Biochemist: Which surface does the binder cover on this target, a Crp/Fnr family transcriptional regulator from Listeria?

Target sequence: MDYRVLHANKNAINTQYLEKAILAGATTAFSLARLSHIDVNEGRKKNYMYIQEGTVSKFFSKSNGSIQFNMFYAFNDILGLIEPIDISINYFEYSAMSDVKGFLVDVKWTQDYIAQGNSDLILVNLQRESFWKDSVSKLITLRSTEKVYYILFLISEYRILNGLAKTLGLPKFVTHDVIARICGISREQVTRILSRLKKDGIVRVDDSGNLVILDSLFLKNALEIEEEEENELPNL

Starting minibinder, 82 residues: SELEELMELLNELQDEAAELMEELKNTSDGDTISDLFDEIVKLFYVIDFLKFLIYIPVNDEREEEEDEEDEEEDDEDEEEDE

Co-folded model of the target and the binder:
């Protein structure tokens, strides 16, 4: 499935939802500081979090203390909407990777909105979740070098799909440490891999210290990621 | 054999989720939509948990190849990290 089509559909439907929620007085502005933890289970009893600035990461936490990246929530994404309401054990944790701003949207109002013929809100956000689950399944199976390639590719694609230029640096939070935590490898391995990518002209560091992807096609080809043509079946 | 059973269950749940997603596309009944939504969300949670159990751990052997083949300096990039 071509994520670009899914992303465009999600943005159109989610934007319409937020605009109507604001007009109805069903929203409250919010902000979160970088590194804040978010209690989605308690929060979603009253409000969903509509993100307009910044990035939230969702991690799966094991009982042995290890964590596994699950997905990002960023511009025009809705946190809490696609979560089970009645979970007695929550293995997912959510963390603000940057300062985050947006709107809390009333859950009851949202339920009524959906019931009034706006069920596309559910469908497009479920499709977004499904695509991220596919992407993370691929990440988990990769070797250390390819894991780093893949997360750089995903972050870059997500920013481009949100209208940011290819030539802009990746978000400030994308450090060697963060990449290591997402990929589940040592920071030293990440540093070696990035140094090799820099030597090969695949990435550089800009004047602000942010990573810049110079050759995203290299990353895509090294991962054997194919875009779906009109005649192809859905990707795995 | 436990791994094989988990993989088989994962495939079954993924197939079920795909079927329910397709049904969701093709229904306009509000009660059916609500039931499908709740069921799909629960399946996604279980699928994520099973994937995590099945796919960990993955990449221990390849670090040795990278160390032997990459004898270059990495000194100056580290000062820019947080």
């Amino acid at each position: 499935m071509d994520y670009r089509v899914l992303h465009a559909n999600k943005n159109a439907i989610n934007t319409q939802y937020l605009e109507k929620a604001i007009l109805a007085g069903a929203t409250t502005a919010f902000s979160l500081a970088r590194l804040s933890h978010i209690d989605v289970n308690e929060g979603r009893k009253k409000n969903y979090m509509y993100i307009q600035e910044g990035t939230v990461s969702k991690f799966f936490s094991k009982s042995n203390g290890s964590i596994q990246f699950n997905m990002f929530y960023a511009f025009n994404d809705i946190l809490g909407l696609i979560e089970p309401i009645d979970i007695s054990i929550n293995y997912f944790e959510y963390s603000a990777m940057s300062d985050v701003k947006g709107f809390l949207v009333d859950v009851k109002w949202t339920q009524d909105y959906i019931a009034q013929g706006n069920s596309d809100l559910i469908l497009v956000n479920l499709q977004r979740e499904s695509f991220w689950k596919d992407s993370v399944s691929k990440l988990i199976t990769l070797r250390s070098t390819e894991k780093v390639y893949y997360i750089l590719f995903l972050i870059s694609e997500y920013r481009i799909l949100n209208g940011l230029a290819k030539t802009l640096g990746l978000p400030k939070f994308v450090t060697h440490d963060v990449i290591a935590r997402i990929c589940g490898i040592s920071r030293e391995q990440v540093t070696r891999i990035l140094s090799r990518l820099k030597k090969d002209g695949i990435v550089r560091v800009d004047d602000s210290g942010n990573l810049v992807i110079l050759d995203s096609l290299f990353l895509k080809n090294a991962l054997e990621i194919e875009e779906e043509e009109e005649n192809e079946l859905p990707n795995l | 054999s436990e791994l094989e059973e988990l993989m088989e269950l994962l495939n079954e749940l993924q197939d079920e989720a795909a079927e329910l997603m397709e049904e969701l596309k093709n229904t306009s009944d509000g009660d059916t939509i609500s039931d499908l939504f709740d069921e799909i969300v629960k399946l996604f949670y279980v699928i994520d948990f099973l994937k995590f159990l099945i796919y960990i751990p993955v990449n221990d052997e390849r670090e040795e190849e990278e160390d032997e083949e990459d004898e270059e300096e990495d000194d100056e990039d580290e000062e820019e990290d947080e």

Structural biologist: Its first two helices lie mainly against the target's helical stretch from Ser119 to Ile140, and also cover neighboring loops and strands. All structures here are predicted, and every outcome is computed from them rather than measured.

Biochemist: The starting binder is our template until a variant outranks it. What happens with Lys51Asn?

Structural biologist: Lys51, in binder helix 2, hydrogen-bonds to the target's Ser137 and Lys133 backbone. The mutation ranks far better and is carried forward. Asn51 keeps the Ser137 bond, touches target Val136 and makes a backbone hydrogen bond with target Gln68. The binder shifts, adding contacts from helix 1. Removing a positive charge beside Lys133 plausibly eases repulsion.

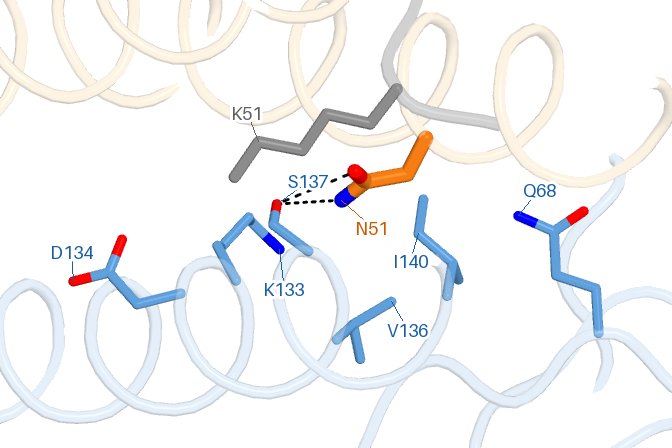
Lys51Asn, with the old side chain gray, the new one orange, and target residues including Lys133, Val136 and Ser137 blue. The close-ups each come from a single predicted structure, whose polar contacts are dashed; the text counts only contacts that most of the models share.

Biochemist: How does Leu24Ser + Phe37Tyr + Glu69Trp compare?

Structural biologist: Leu24 in helix 1 rests on target Leu123, Phe37 in helix 2 meets target Ile82, Ile122 and Leu126, and Glu69 in helix 3 pairs with target Arg143. The combination is expected to hurt, so the template stays. Ser24 hardly reaches Leu123, Tyr37 trades Ile82 for Leu123, and the salt bridge disappears. Hydroxyls may suit this greasy patch poorly, though no mutation is isolated.

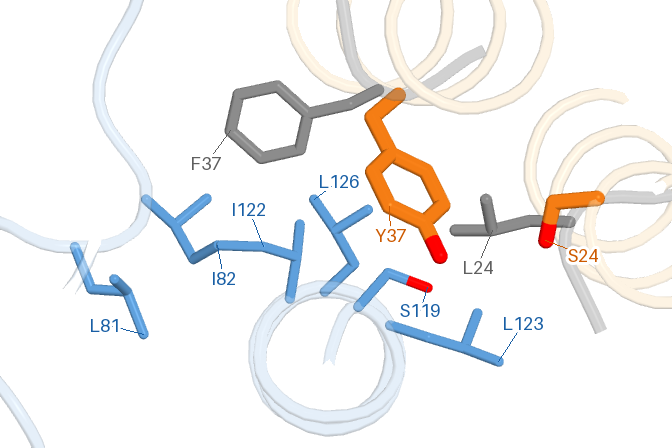
Phe37Tyr and Leu24Ser beside target Ile82, Ile122, Leu123 and Leu126.

Biochemist: And Glu69Gln alone?

Structural biologist: That neutralizes the partner of target Arg143, and the design ranks about the same, leaving the template in place. Gln69 has no stable target contact, which suggests the salt bridge contributes little.

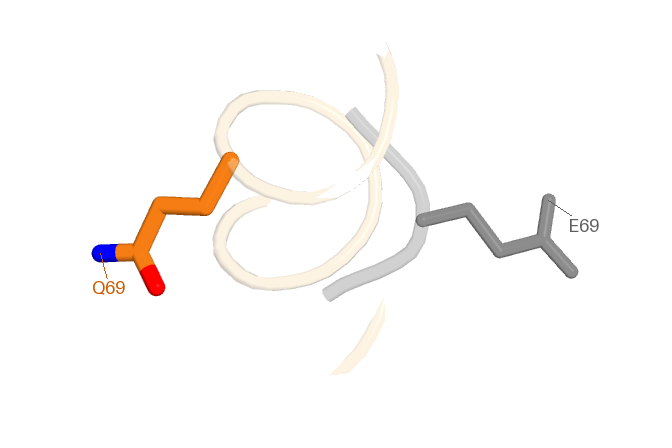
Glu69Gln, with the old binder laid onto the new pose and no target residue close enough to draw.

Biochemist: What about Phe44Gly + Phe52Leu + Glu79Arg?

Structural biologist: In helix 2, Phe44 sits among target Ile82, Leu126, Glu129, Ser130 and Lys133, while Phe52 touches target Phe60 and Gln68. Glu79 has no regular partner. This set is computed to be strongly unfavorable and is dropped. The binder cannot be placed reliably, so there are no new contacts to interpret. Glycine probably leaves a cavity and loosens the helix, but the other mutations may contribute.

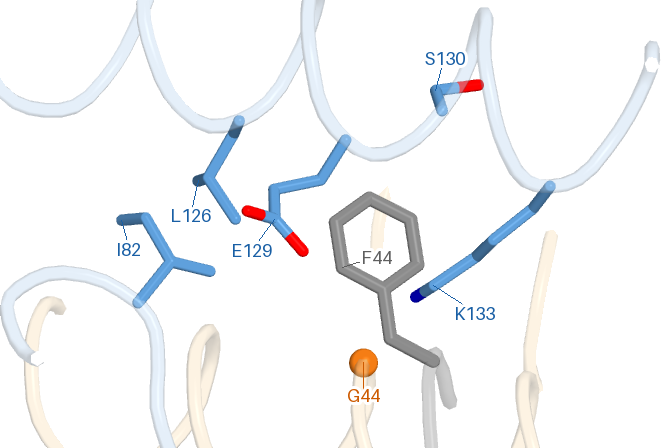
Phe44Gly amid target Ile82, Leu126, Glu129, Ser130 and Lys133.

Biochemist: What does Asn51Tyr do?

Structural biologist: Asn51 contacts target Gln68, Val136 and Ser137. Tyrosine ranks worse, so asparagine stays. The ring leans on Ser137 without hydrogen-bonding, and helix 1 loses the contacts it gained with asparagine. It may be too bulky to let both helices settle.

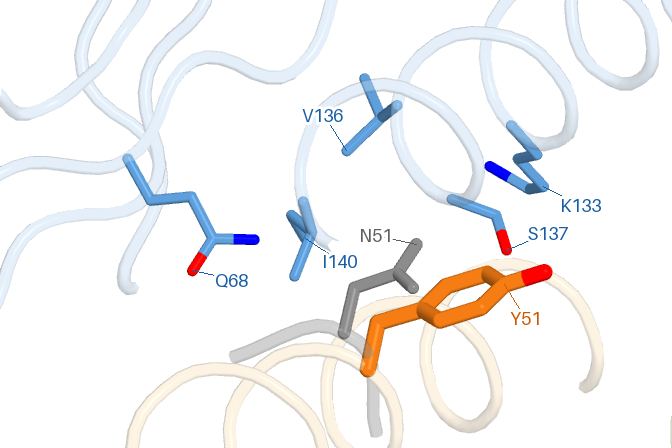
Asn51Tyr near target Gln68, Val136 and Ser137.

Biochemist: How does Leu24Ile + Lys25Ala + Tyr55Met fare?

Structural biologist: Leu24 and Lys25 both touch target Leu123, and Tyr55, late in helix 2, meets target Lys62, Gln68 and Ile140. Together the mutations are expected to help, and all enter the template. Ile24 holds Leu123, Ala25 only grazes it, and Met55 lies against target Leu139, Ile140 and Cys183. In the shifted pose, binder Asp48 gains a salt bridge to target Lys58. Flexible methionine may suit its nonpolar neighbors, although the credit belongs to the set.

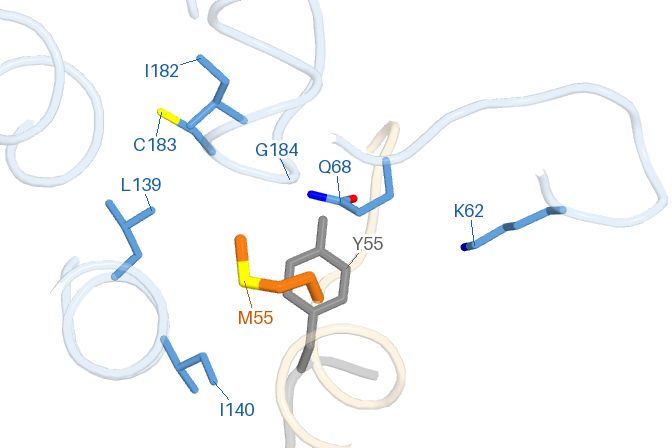
Tyr55Met with target Lys62, Gln68, Leu139, Ile140 and Cys183.

Biochemist: What comes of Phe52Trp + Glu68Thr + Glu78Lys?

Structural biologist: Phe52 now rests on the target's strand residues Phe60, Lys62 and Gln68. In binder helix 3, Glu68 has no lasting contact and Glu78 touches target Ser195. The trial is computed to be neutral and is not adopted. Trp52 retains Phe60 and Gln68, while Thr68 and Lys78 engage nothing consistently. Position 52 seems to have room for a larger ring.

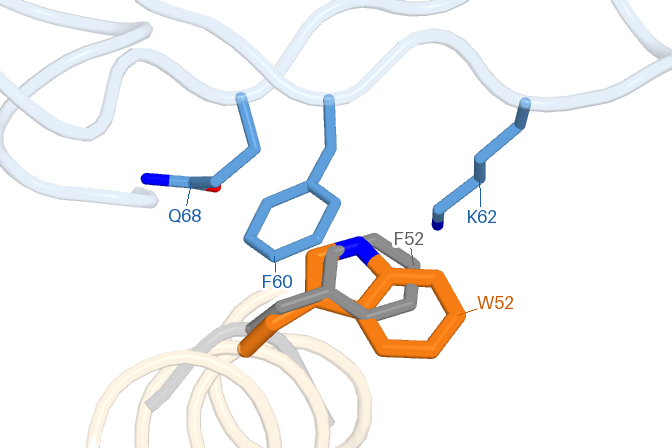
Phe52Trp beside target Phe60, Lys62 and Gln68.

Biochemist: And Phe37Leu + Ile47Val + Glu68Ala?

Structural biologist: Phe37 touches target Ile82, Ile122 and Leu126, Ile47 in the same helix touches target Lys133, and Glu68 has no steady partner. This variant ranks worse and is set aside. Val47 still reaches Lys133 and Ala68 stays unengaged, but Leu37 loses Ile82. Leucine may be too small to span the gap between the target's helix and loop.

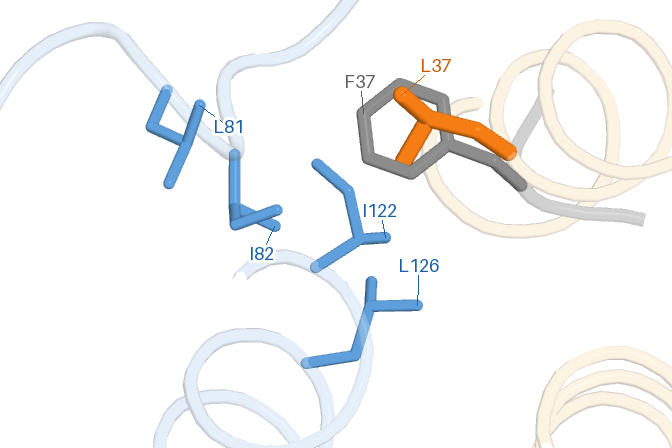
Phe37Leu with target Leu81, Ile82, Ile122 and Leu126.

Biochemist: What is the prediction for Phe52Tyr?

Structural biologist: Phe52 lies against target Phe60, Lys62 and Gln68. Adding a hydroxyl is expected to make little difference, and the template keeps phenylalanine. Tyr52 has the same partners, so the ring probably does the work.

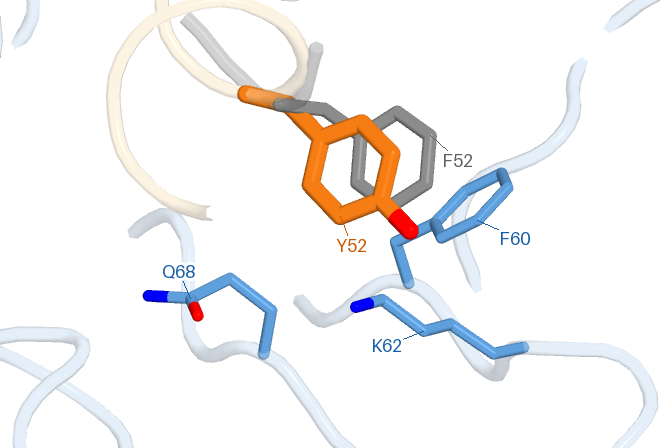
Phe52Tyr against target Phe60, Lys62 and Gln68.

Biochemist: How about Asn51Gln + Glu63Ala + Glu65Pro?

Structural biologist: Asn51 touches target Val136 and bonds to Ser137. Binder Glu63, in a loop, and Glu65, in helix 3, lack stable contacts. The combination is computed to be favorable and becomes the template. Gln51 keeps those partners, bonds to the target's Lys133 backbone and reaches Ile140. Binder Gln14 also gains hydrogen bonds to target Lys133 and Asp134. The longer amide is a plausible cause, though Ala63 and Pro65, still unengaged, could act through charge or backbone shape.

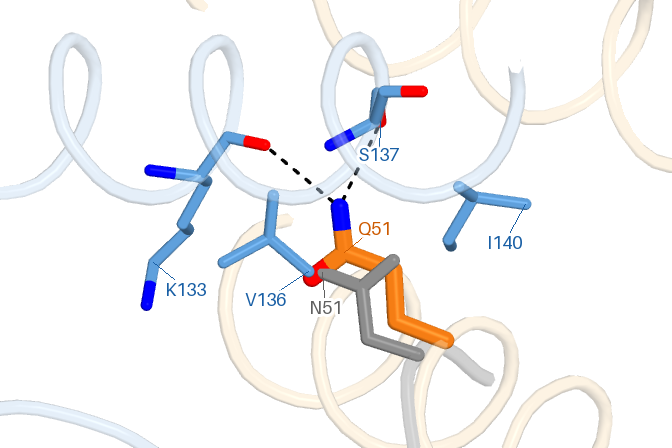
Asn51Gln among target Lys133, Val136, Ser137 and Ile140.

Biochemist: What follows from Gln51Arg?

Structural biologist: Gln51 links the target's Lys133 backbone and Ser137 through hydrogen bonds. Arginine is expected to hurt badly and is not kept. It still touches target Val136 and Ile140, but those bonds vanish and the pose moves. As with the original lysine, a long, positive side chain seems ill suited beside Lys133.

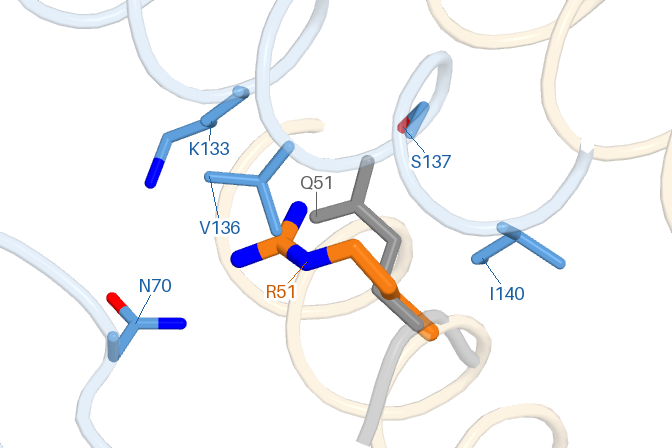
Gln51Arg near target Lys133, Val136, Ser137 and Ile140.

Biochemist: Where does Leu10Glu + Gln14Met + Phe44Lys land?

Structural biologist: In helix 1, Leu10 just brushes target Ser137, and Gln14 hydrogen-bonds to target Lys133, Asp134 and Ser137. Phe44 bridges target Ile82 and the helix from Leu126 to Lys133. The set is computed to be unfavorable, so the template stands. Glu10 and Lys44 form salt bridges with target Lys133 and Glu129, respectively. However, Met14 merely touches Lys133, and Lys44 gives up Leu126, Ser130 and Lys133. The charge pairs apparently cannot repay the lost packing and hydrogen bonds.

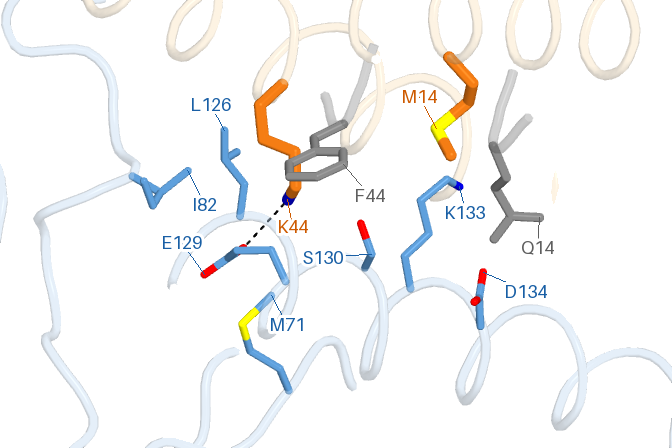
Phe44Lys and Gln14Met with target Ile82, Glu129, Lys133 and Asp134.

Biochemist: What does Phe49Glu change?

Structural biologist: Phe49, in helix 2, touches target Tyr91. The rank is essentially unchanged, as is the template. Glu49 instead meets target Phe60 and forms a salt bridge with Lys62, perhaps offsetting the lost aromatic contact.

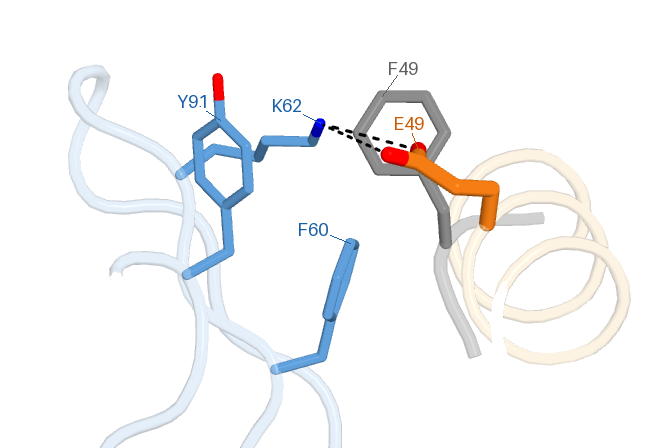
Phe49Glu beside target Phe60, Lys62 and Tyr91.

Biochemist: And Tyr45Leu?

Structural biologist: Tyr45, one helical turn earlier, rests on target Ile87. Leucine is computed to be about neutral and is not carried forward. It contacts target Phe92 as the pose adjusts, so one hydrophobic contact may substitute for another.

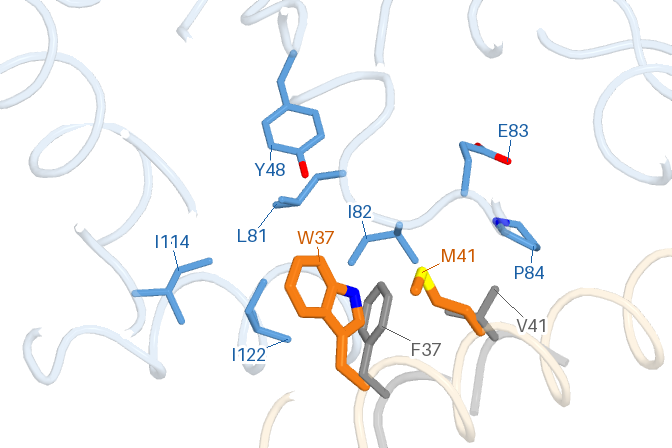
Tyr45Leu near target Ile87, Tyr91 and Phe92.

Biochemist: What happens with Phe37Trp + Val41Met + Ile47Trp?

Structural biologist: Along helix 2, Phe37 meets target Ile82, Ile122 and Leu126, Val41 meets target Glu83 and Pro84, and Ile47 meets target Lys133. This trial ranks far worse and is discarded. Trp37 exchanges Ile82 and Leu126 for target Leu81 and Ile114, Met41 swaps Pro84 for Ile82, and Trp47 stays on Lys133. Binder Gln14 loses its bonds to Lys133 and Ser137. The combined bulk probably pushes the binder out of position.

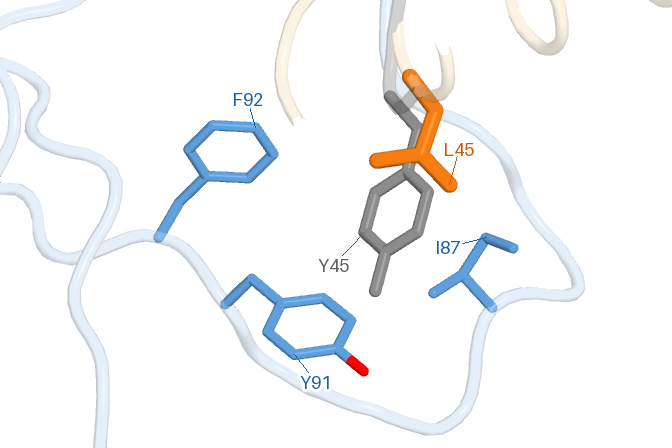
Phe37Trp and Val41Met among target Leu81, Ile82, Glu83, Ile114 and Ile122.

Biochemist: How does Met21Glu + Phe37Leu + Asp67Gly compare?

Structural biologist: Met21, in helix 1, covers target Leu123, Leu126, Gln127 and Ser130. Phe37 touches target Ile82, Ile122 and Leu126, while Asp67 has no stable partner. These mutations are expected to hurt and are left out. Glu21 offers only a hydrogen bond to Ser130, Leu37 again misses Ile82, and Gly67 remains unengaged. Thinner hydrophobic coverage is the likely cost.

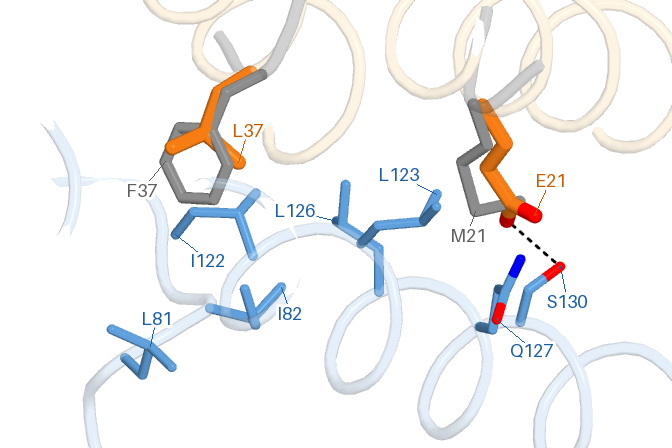
Phe37Leu and Met21Glu with target Ile82, Leu123, Leu126 and Ser130.

Biochemist: Which design ranks best overall?

Structural biologist: The one carrying Leu24Ile + Lys25Ala + Lys51Gln + Tyr55Met + Glu63Ala + Glu65Pro. It ranks far better than the start, and its interface is predicted with confidence.

Its sequence: SELEELMELLNELQDEAAELMEEIANTSDGDTISDLFDEIVKLFYVIDFLQFLIMIPVNDERAEPEDEEDEEEDDEDEEEDE

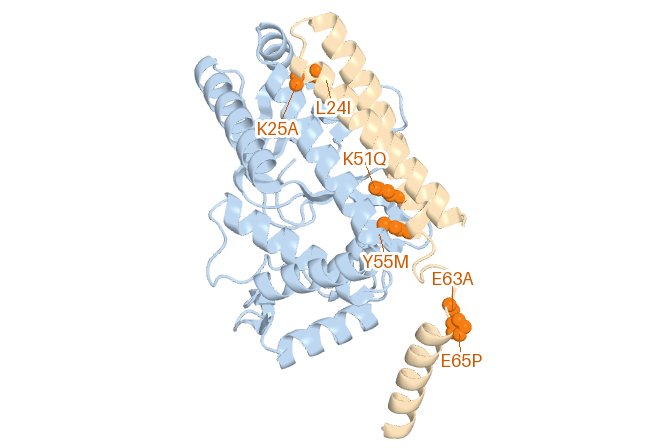
The whole final complex, with the target pale blue, the binder pale orange and side chains that differ from the start as orange spheres.

Biochemist: So what does this target want from a binder?

Structural biologist: The predictions favor hydrophobic coverage of target Ile82, Ile122, Leu123 and Leu126, supplied by binder Met21, Ile24, Phe37, Ile40 and Phe44. Every trial replacing either phenylalanine ranks worse, though always alongside other mutations.

Around target Lys133 and Ser137, they favor neutral hydrogen-bonding side chains: glutamine or asparagine at binder position 51, where the evidence is clearest, and probably glutamine at 14. Binder Asp48 pairs with Lys133, though no trial tests it, and Met55 covers target Ile140. Binder position 52 accepts different aromatic rings, while 45, 49 and 69 tolerate the single mutations tried.

The predictions argue against positive charge or a bulky ring at 51. Less directly, they also discourage polar replacements over the hydrophobic patch, removing the side chain at 44, and enlarging 37, 41 and 47 together.